Interviewer: How does an antibody grip a surface where aromatic rings lie among charged side chains, when burying a charge means stripping away its water? The target is HxsD, a His-Xaa-Ser system protein from Chlamydiota, or possibly one domain of it.

The target sequence is: MKKTIKELEDNRLLLCLKKEVYTTEAIYASTYKFTKKCTIFIDPLDDQTLGIYFELKLASSNEELMIIAKDFCNELIEQQLRITLEKKFSNLKEVIVKQAFSPISNIKSYIKNE

The starting antibody Fv is: VH: QVQLQQSGAELVKPGASVKLSCKASGYTFTSYRIYWVKQRPGQGLEWIGEIFPEDGKTNFNEKFKSKATLTVDKSSSTAYMQLSSLTSEDSAVYYCTRYFPISYWGQGTLVTVSA VL: DIQMTQSPASLSVSVGETVTITCRASENIFGQLAWYQQKQGKSPQLLVYAASNLADGVPSRFSGSGSGTQYSLKINSLQSEDFGSYYCQHSFTIPRTFGGGTKLEIK

This is the structural model for those sequences.
Amino acid sequence: MKKTIKELEDNRLLLCLKKEVYTTEAIYASTYKFTKKCTIFIDPLDDQTLGIYFELKLASSNEELMIIAKDFCNELIEQQLRITLEKKFSNLKEVIVKQAFSPISNIKSYIKNE
Amino acid sequence: QVQLQQSGAELVKPGASVKLSCKASGYTFTSYRIYWVKQRPGQGLEWIGEIFPEDGKTNFNEKFKSKATLTVDKSSSTAYMQLSSLTSEDSAVYYCTRYFPISYWGQGTLVTVSA
Amino acid sequence: DIQMTQSPASLSVSVGETVTITCRASENIFGQLAWYQQKQGKSPQLLVYAASNLADGVPSRFSGSGSGTQYSLKINSLQSEDFGSYYCQHSFTIPRTFGGGTKLEIK
């Protein structure tokens, strides 16, 4: 398995991801849908591994946090596929991506961190 | 209740080494990283490095990579930092912290390097 | 390395005033910023994590805000126990750099 979920104290989760498998771009794109429900932290655990910490913004059950982490993993797979497809057709779609992410001023820095 | 209890003050000579300890309690020791911070008298905070107790993996500020060695003893829930080849620049208070995302700090250990 | 530029370096204010301390990162840190308070002779204590989340037990007169490279800690209606030093720290990359600190003194 190229990912690991660890339960932490105080209703927090740590998701460990291999940098080789999941690009920084895919990870950040996947966090966007969850920022209303969760505080999400991305932490370089080592040269090969990123950690993603999840903390619910409102008090709720541990079951809800695990469901959110699993939904994030599914979103991550989907975002990684989209980014791979985008790179395959990069010249045609570059304008669309820039317009879709124009409120995020640092989108180019995300892409360069591959 | 999370507590980090650090070892007592050290008075050491230049060129020697010192090993500082940080005993953790009140949480699952292997689930959280421990990092170390230096504060010279009247100065700000410097991040030294960190260790993940589960696997012993470390990350360092490059400034301290040759100065500090980080280890853990899982059976006693204790983190250690060894400082080598001590100089007067190493005289400081050293803190251990449990990270993340909510940090807890030890009380600090004063190291004084004096001829 | 990401540099954290904290301002002001010191501030002299009276009880009851509102203060704002700022921290600028040399690169985007995506809200991965903490604020610490250090009272004279004591270890630092967490005030704010993830730019805007108050740590447990921190009075609501403290608030954090910001995104990208610009972050602030605001203290409304300053109390006598709030005097001391304040530090920001990012946790986005290694090394996890602190700001230079802000000393908050009684006027």

Designer: Every structure and binding effect here is computed, not measured. Numbering runs sequentially along each chain. Antibody residues are marked heavy or light, and all others are the target's.

Interviewer: The first step is heavy S31G, in CDR-H1. What does it do?

Designer: The starting design has no reliable placement on the target, so the serine's contacts are unknown. The variant is about level by the score, is no better placed, and is set aside.

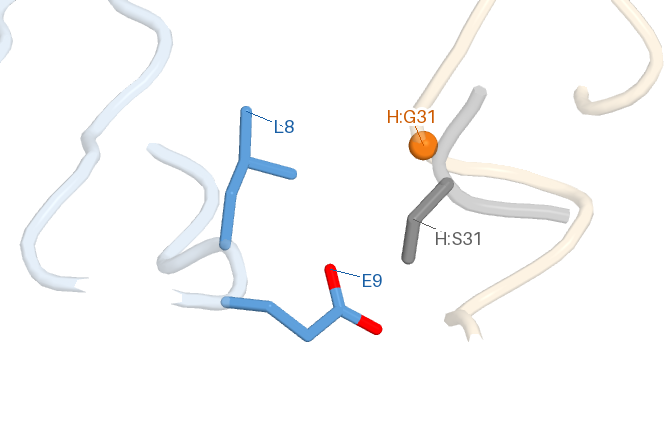
Heavy S31G is shown near Leu8 and Glu9, with the old side chain gray, the new one orange and target residues blue. Throughout, dashed lines are the polar contacts of just the one model drawn; the text follows the consensus of the predictions, so the two can differ.

Interviewer: What about heavy S31D/F100A, which also changes CDR-H3?

Designer: It underperforms the start in silico. With the placement still uncertain, contacts cannot explain why.

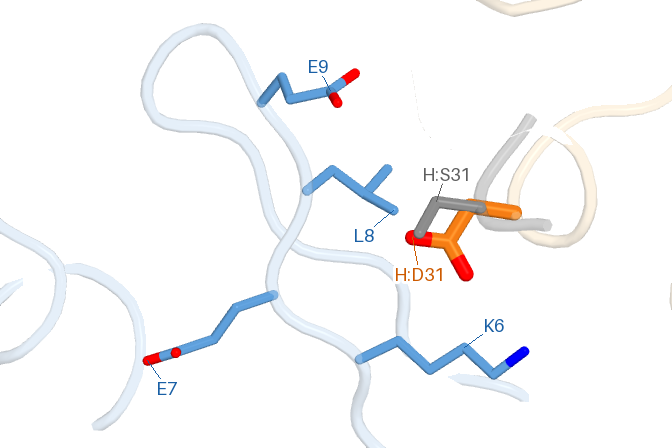
Heavy S31D is shown with Lys6, Glu7, Leu8 and Glu9.

Interviewer: And heavy E54G/F100I with light N28G, spanning CDR-H2, CDR-H3 and CDR-L1?

Designer: That is also inferior to the start by the score, again without a dependable structure to interpret.

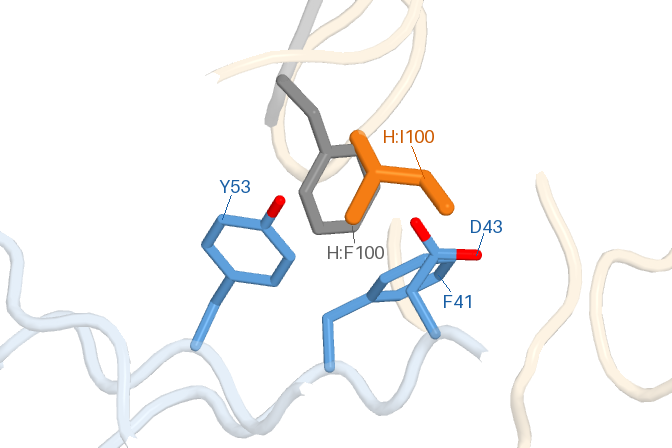
Heavy F100I is shown with Phe41, Asp43 and Tyr53.

Interviewer: What happens with light F30R, in CDR-L1?

Designer: The phenylalanine has no assignable partner. The substitution outperforms the start in silico and is kept. The antibody now has a defined placement, with the arginine against Tyr28 on a target helix. Its flat, charged end may suit an aromatic ring in polar surroundings.

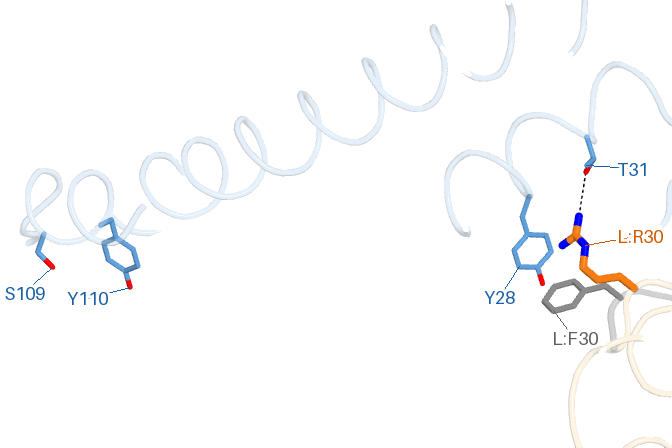
Light F30R is shown with Tyr28, Thr31, Ser109 and Tyr110.

Interviewer: From there, what does heavy S31G/F100P do?

Designer: Beforehand, heavy Ser31 grazes Leu8, and heavy Phe100 rests on Phe41 and Tyr53 in the target's strands. The pair is far superior by the score and becomes the best design so far. Proline keeps both aromatic partners, and the glycine backbone hydrogen-bonds to Arg12. Heavy Tyr32, Arg33 and Asp55 gain contacts, while heavy Thr28, Lys57 and Pro101 lose some. Proline may stiffen its loop while glycine permits a closer approach, but neither is isolated in this background.

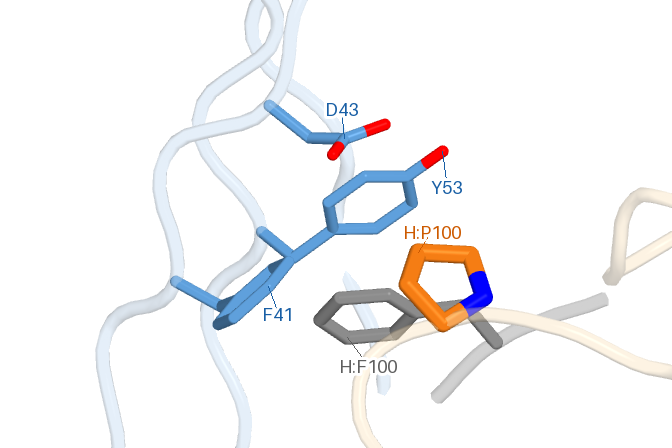
Heavy F100P is shown with Phe41, Asp43 and Tyr53.

Interviewer: How does heavy F52E/P101S fare?

Designer: Heavy Phe52 covers Leu14, and heavy Pro101 meets Phe41. The variant underperforms the best design so far in silico. Neither replacement holds a contact, heavy Arg33 leaves Leu45, and heavy Glu54 loses its salt bridge to Lys6. Polar side chains probably match these greasy patches poorly.

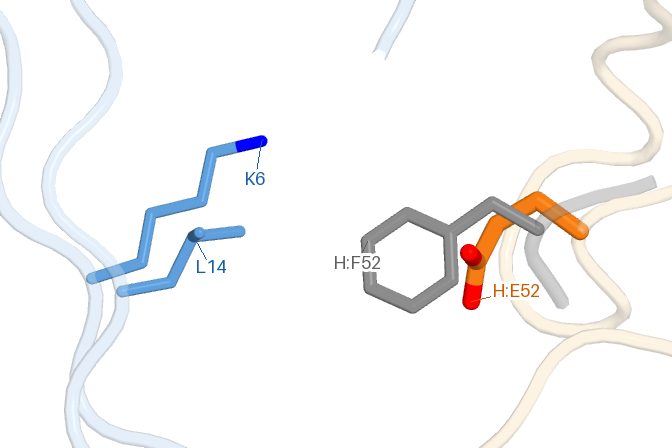
Heavy F52E is shown with Lys6 and Leu14.

Interviewer: And heavy R33N/Y99L with light F92L?

Designer: Heavy Arg33 lies against Leu45 and hydrogen-bonds to its backbone. Heavy Tyr99 touches Phe41 and hydrogen-bonds to Asp43, while light Phe92, in CDR-L3, spans Thr24 and Tyr28. By the score, this step is inferior. The asparagine only brushes Asp43, heavy Leu99 has no stable partner, and light Leu92 keeps just Tyr28. Lost reach seems to outweigh contacts gained elsewhere.

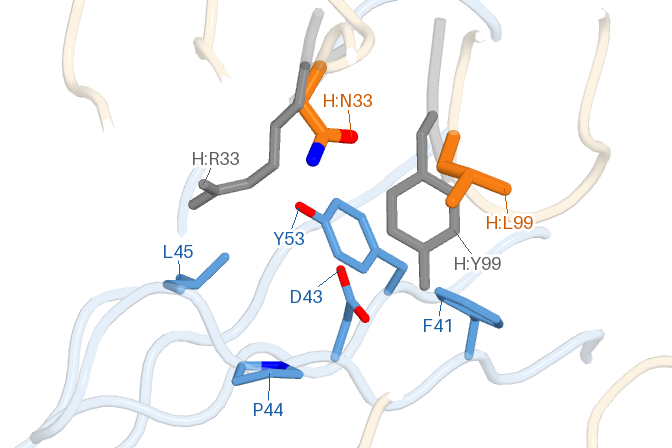
Heavy R33N/Y99L is shown with Phe41, Asp43, Pro44 and Leu45.

Interviewer: What comes of heavy R33K/Y35L/E54D?

Designer: The arginine holds Leu45, the tyrosine has no lasting target contact, and the glutamate pairs with Lys6. In silico the combination outperforms the best design so far, and all three substitutions carry forward. Heavy Lys33 forms a salt bridge with Asp43, heavy Asp54 keeps Lys6, and heavy Leu35 remains out of contact. Heavy Lys57 also pairs with Asp46, and light Tyr49 meets Phe41 as heavy Tyr99 leaves it. Better charge pairing may explain the joint gain, although heavy Glu50 now sits near the like-charged Asp43.

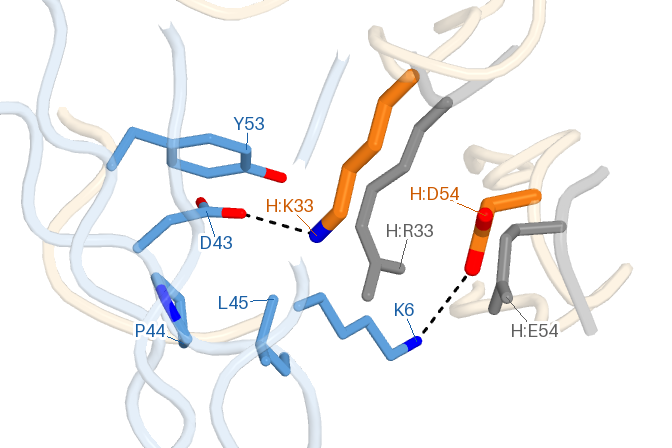
Heavy R33K/E54D is shown with Lys6, Asp43, Pro44 and Leu45.

Interviewer: What about heavy N59E, in CDR-H2?

Designer: The asparagine hydrogen-bonds to the Leu45 backbone. The score is essentially unchanged, so it stays. Glutamate lies against Asp46, where repulsion may cancel the added contact.

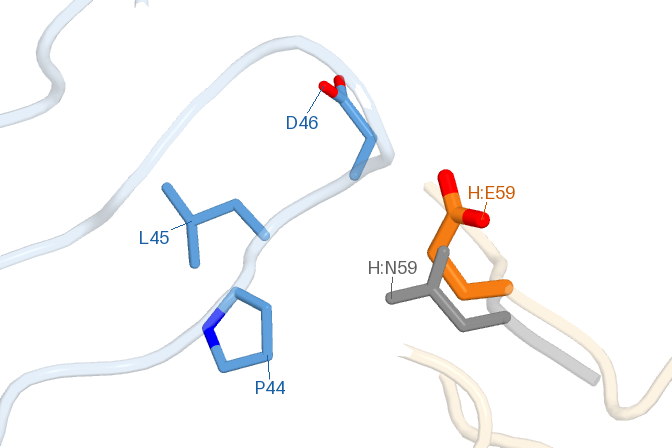
Heavy N59E is shown with Pro44, Leu45 and Asp46.

Interviewer: And light I94L, in CDR-L3?

Designer: The isoleucine sits on Pro44. The two designs roughly tie in silico, and isoleucine is retained. Leucine touches Pro44 and Asp46, suggesting that either aliphatic shape fits.

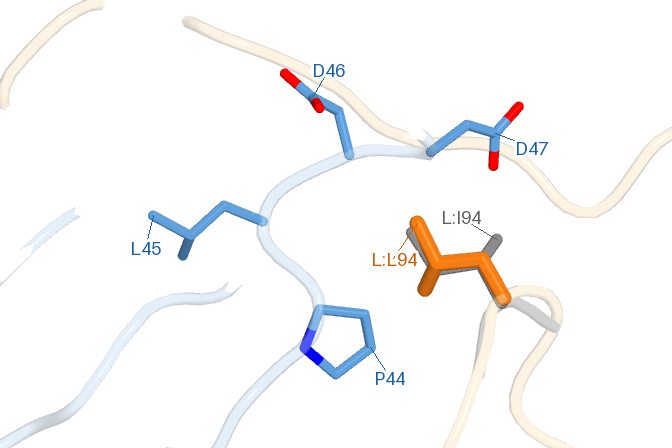
Light I94L is shown with Pro44, Leu45, Asp46 and Asp47.

Interviewer: Next comes heavy Y32N/P100A with light R30S. What follows?

Designer: Heavy Tyr32 lies along Arg12 and hydrogen-bonds to it, heavy Pro100 meets Phe41 and Tyr53, and light Arg30 touches Glu25 and Tyr28. The result is far inferior by the score. Asparagine keeps the hydrogen bond without the packing, alanine loses Phe41 despite a new backbone bond to Arg12, and serine loses Glu25. The smaller residues probably cover too little surface.

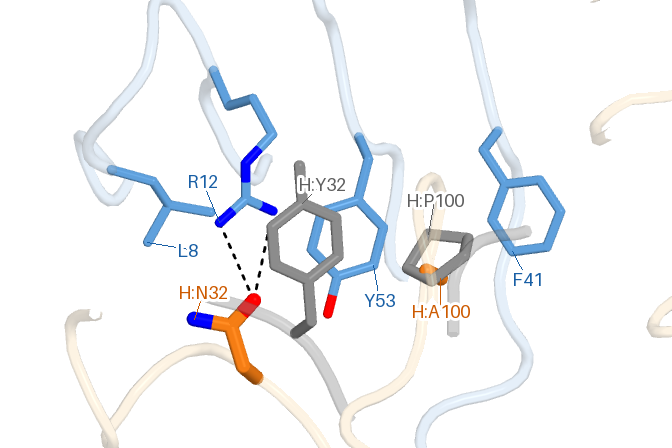
Heavy Y32N/P100A is shown with Leu8, Arg12, Phe41 and Tyr53.

Interviewer: What about heavy E50D with light Y49R/S91V?

Designer: Heavy Glu50 is the acid near Asp43, light Tyr49 reaches Phe41 from the framework, and light Ser91 skims Ile42 and Pro44. This set underperforms by a wide margin in silico. The aspartate withdraws from the target, the arginine only grazes Thr39, and the valine skims Ile42. Losing the aromatic contact may cost more than easing the repulsion returns.

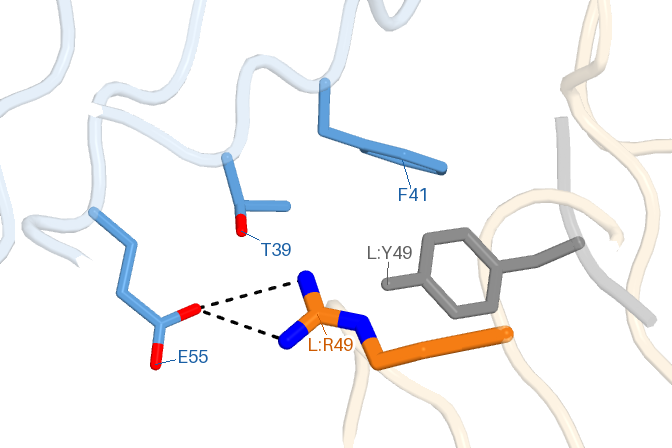
Light Y49R is shown with Thr39, Phe41 and Glu55.

Interviewer: How does heavy G31Q/N59I/P100Y compare?

Designer: The glycine bonds to Arg12, the asparagine bonds to Leu45, and the proline rests on Phe41 and Tyr53. By the score, the variant is far inferior. Glutamine bonds to the Glu7 backbone instead, isoleucine lies across Pro44 to Asp46, and tyrosine touches Arg12 as well as both rings. The antibody shifts, and heavy Thr28 loses Asp10. Added bulk may be displacing a good fit.

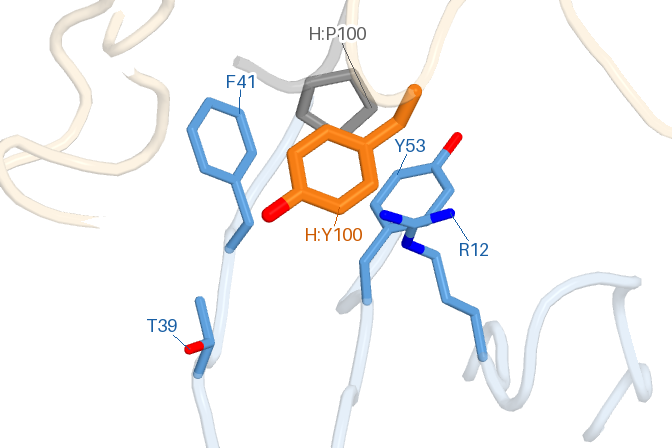
Heavy P100Y is shown with Arg12, Thr39, Phe41 and Tyr53.

Interviewer: And heavy K57Y with light R30Q?

Designer: The lysine forms a salt bridge with Asp46, and the arginine spans Glu25 and Tyr28. Replacing them underperforms greatly in silico. Tyrosine touches Leu45 and Asp46 and hydrogen-bonds to Asp47, while glutamine retains only Tyr28. Both remove a positive charge beside a target acid, which plausibly explains the loss.

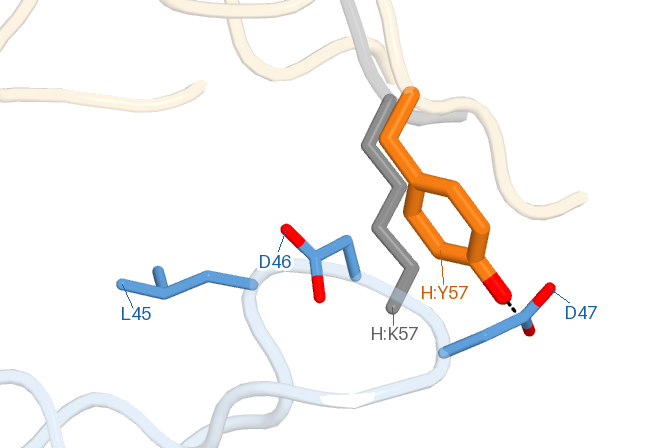
Heavy K57Y is shown with Leu45, Asp46 and Asp47, with the old binder laid onto the new pose.

Interviewer: What does heavy T28Y/D55I with light R30H give?

Designer: Heavy Thr28 hydrogen-bonds to Glu9 and Asp10, heavy Asp55 pairs with Lys6, and light Arg30 meets Glu25 and Tyr28. The step is inferior by the score. Tyrosine touches both acids without those bonds, isoleucine finds no stable partner, and histidine misses Glu25. The lost polar interactions are the likely cost.

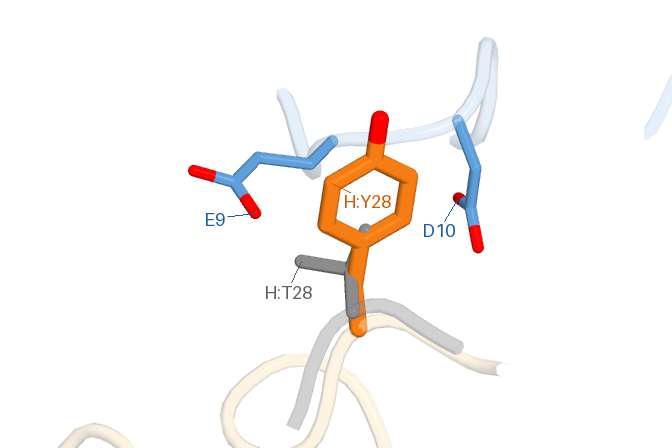
Heavy T28Y is shown with Glu9 and Asp10.

Interviewer: What about heavy Y32W/D54T/K57R?

Designer: The tyrosine bonds to Arg12, the aspartate pairs with Lys6, and the lysine pairs with Asp46. In silico this variant underperforms severely. The antibody moves, tryptophan touches Arg12 without a hydrogen bond, and threonine loses Lys6. Arginine lands on Leu45 near the positive Lys6, so a conserved charge may still end up badly placed.

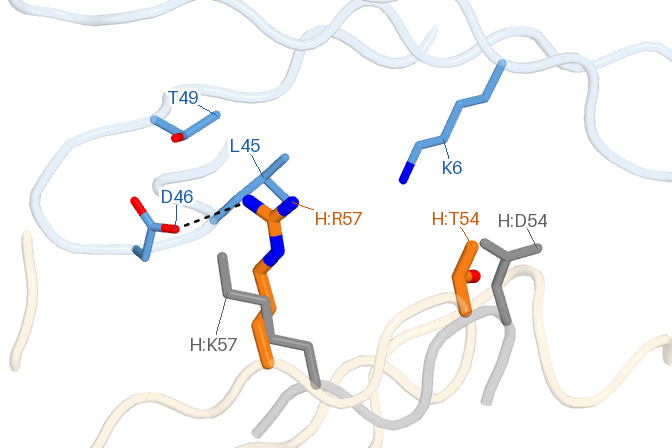
Heavy D54T/K57R is shown with Lys6, Leu45, Asp46 and Thr49.

Interviewer: And heavy T28I/N59R with light Y49R?

Designer: The threonine bonds to Glu9 and Asp10, the asparagine bonds to Leu45, and the tyrosine rests on Phe41. The combination proves far inferior by the score. Isoleucine moves to Leu8, and heavy Arg59 bonds to the Pro44 backbone. Light Arg49 keeps Phe41 and pairs with Glu55 but approaches Arg12. The antibody shifts, losing the heavy Gly31, Phe52 and Asp55 contacts, which probably outweighs the gains.

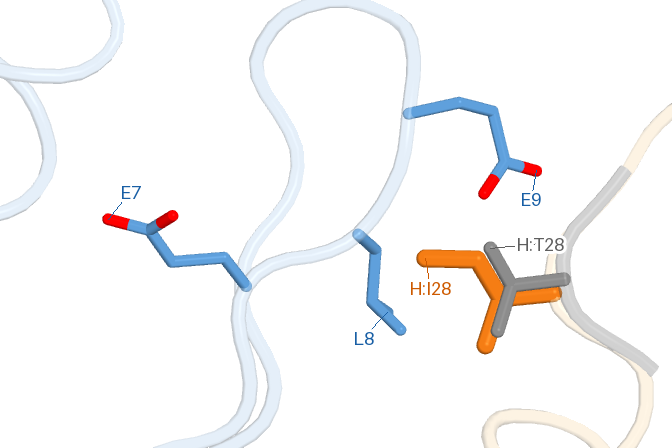
Heavy T28I is shown with Glu7, Leu8 and Glu9, with the old binder laid onto the new pose.

Interviewer: Which design is best overall?

Designer: The one carrying heavy S31G/R33K/Y35L/E54D/F100P and light F30R. It is far superior to the start by the score, and its interface is confidently predicted.

Its sequence is: VH: QVQLQQSGAELVKPGASVKLSCKASGYTFTGYKILWVKQRPGQGLEWIGEIFPDDGKTNFNEKFKSKATLTVDKSSSTAYMQLSSLTSEDSAVYYCTRYPPISYWGQGTLVTVSA VL: DIQMTQSPASLSVSVGETVTITCRASENIRGQLAWYQQKQGKSPQLLVYAASNLADGVPSRFSGSGSGTQYSLKINSLQSEDFGSYYCQHSFTIPRTFGGGTKLEIK

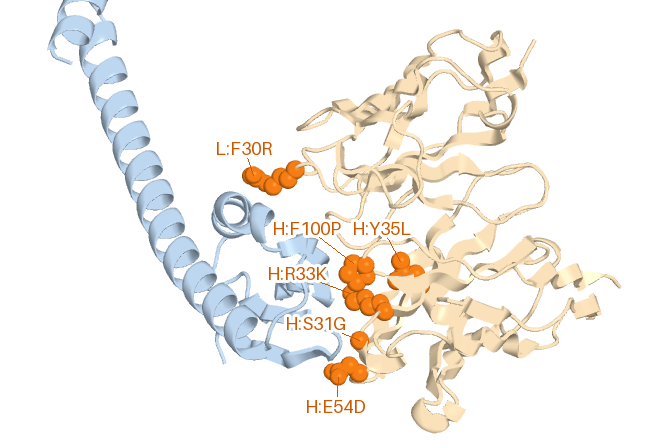
The final complex is shown with the target pale blue, the binder pale orange and side chains that differ from the start as orange spheres.

Interviewer: What does this target want from a binder?

Designer: The predictions favor compact nonpolar packing surrounded by matched charges. Heavy Pro100 and Pro101 and light Tyr49 cover the Phe41 patch, heavy Phe52 covers Leu14, and light Phe92 meets Thr24 and Tyr28. Light position 94 takes isoleucine or leucine against Pro44.

Around these, they favor acids at heavy 54 and 55 for Lys6, heavy Lys33 and light Arg96 for Asp43, heavy Lys57 for Asp46, and light Arg30 beside Glu25 and Tyr28. Hydrogen bonds come from heavy Thr28, Tyr32, Asn59 and Tyr99 and the heavy Gly31 backbone.

They disfavor polar replacements on the greasy patches, added bulk at heavy 31 and 100, and trading salt bridges or hydrogen bonds for mere contact. Most of these preferences come from combined substitutions, so the overall pattern is firmer than any single assignment.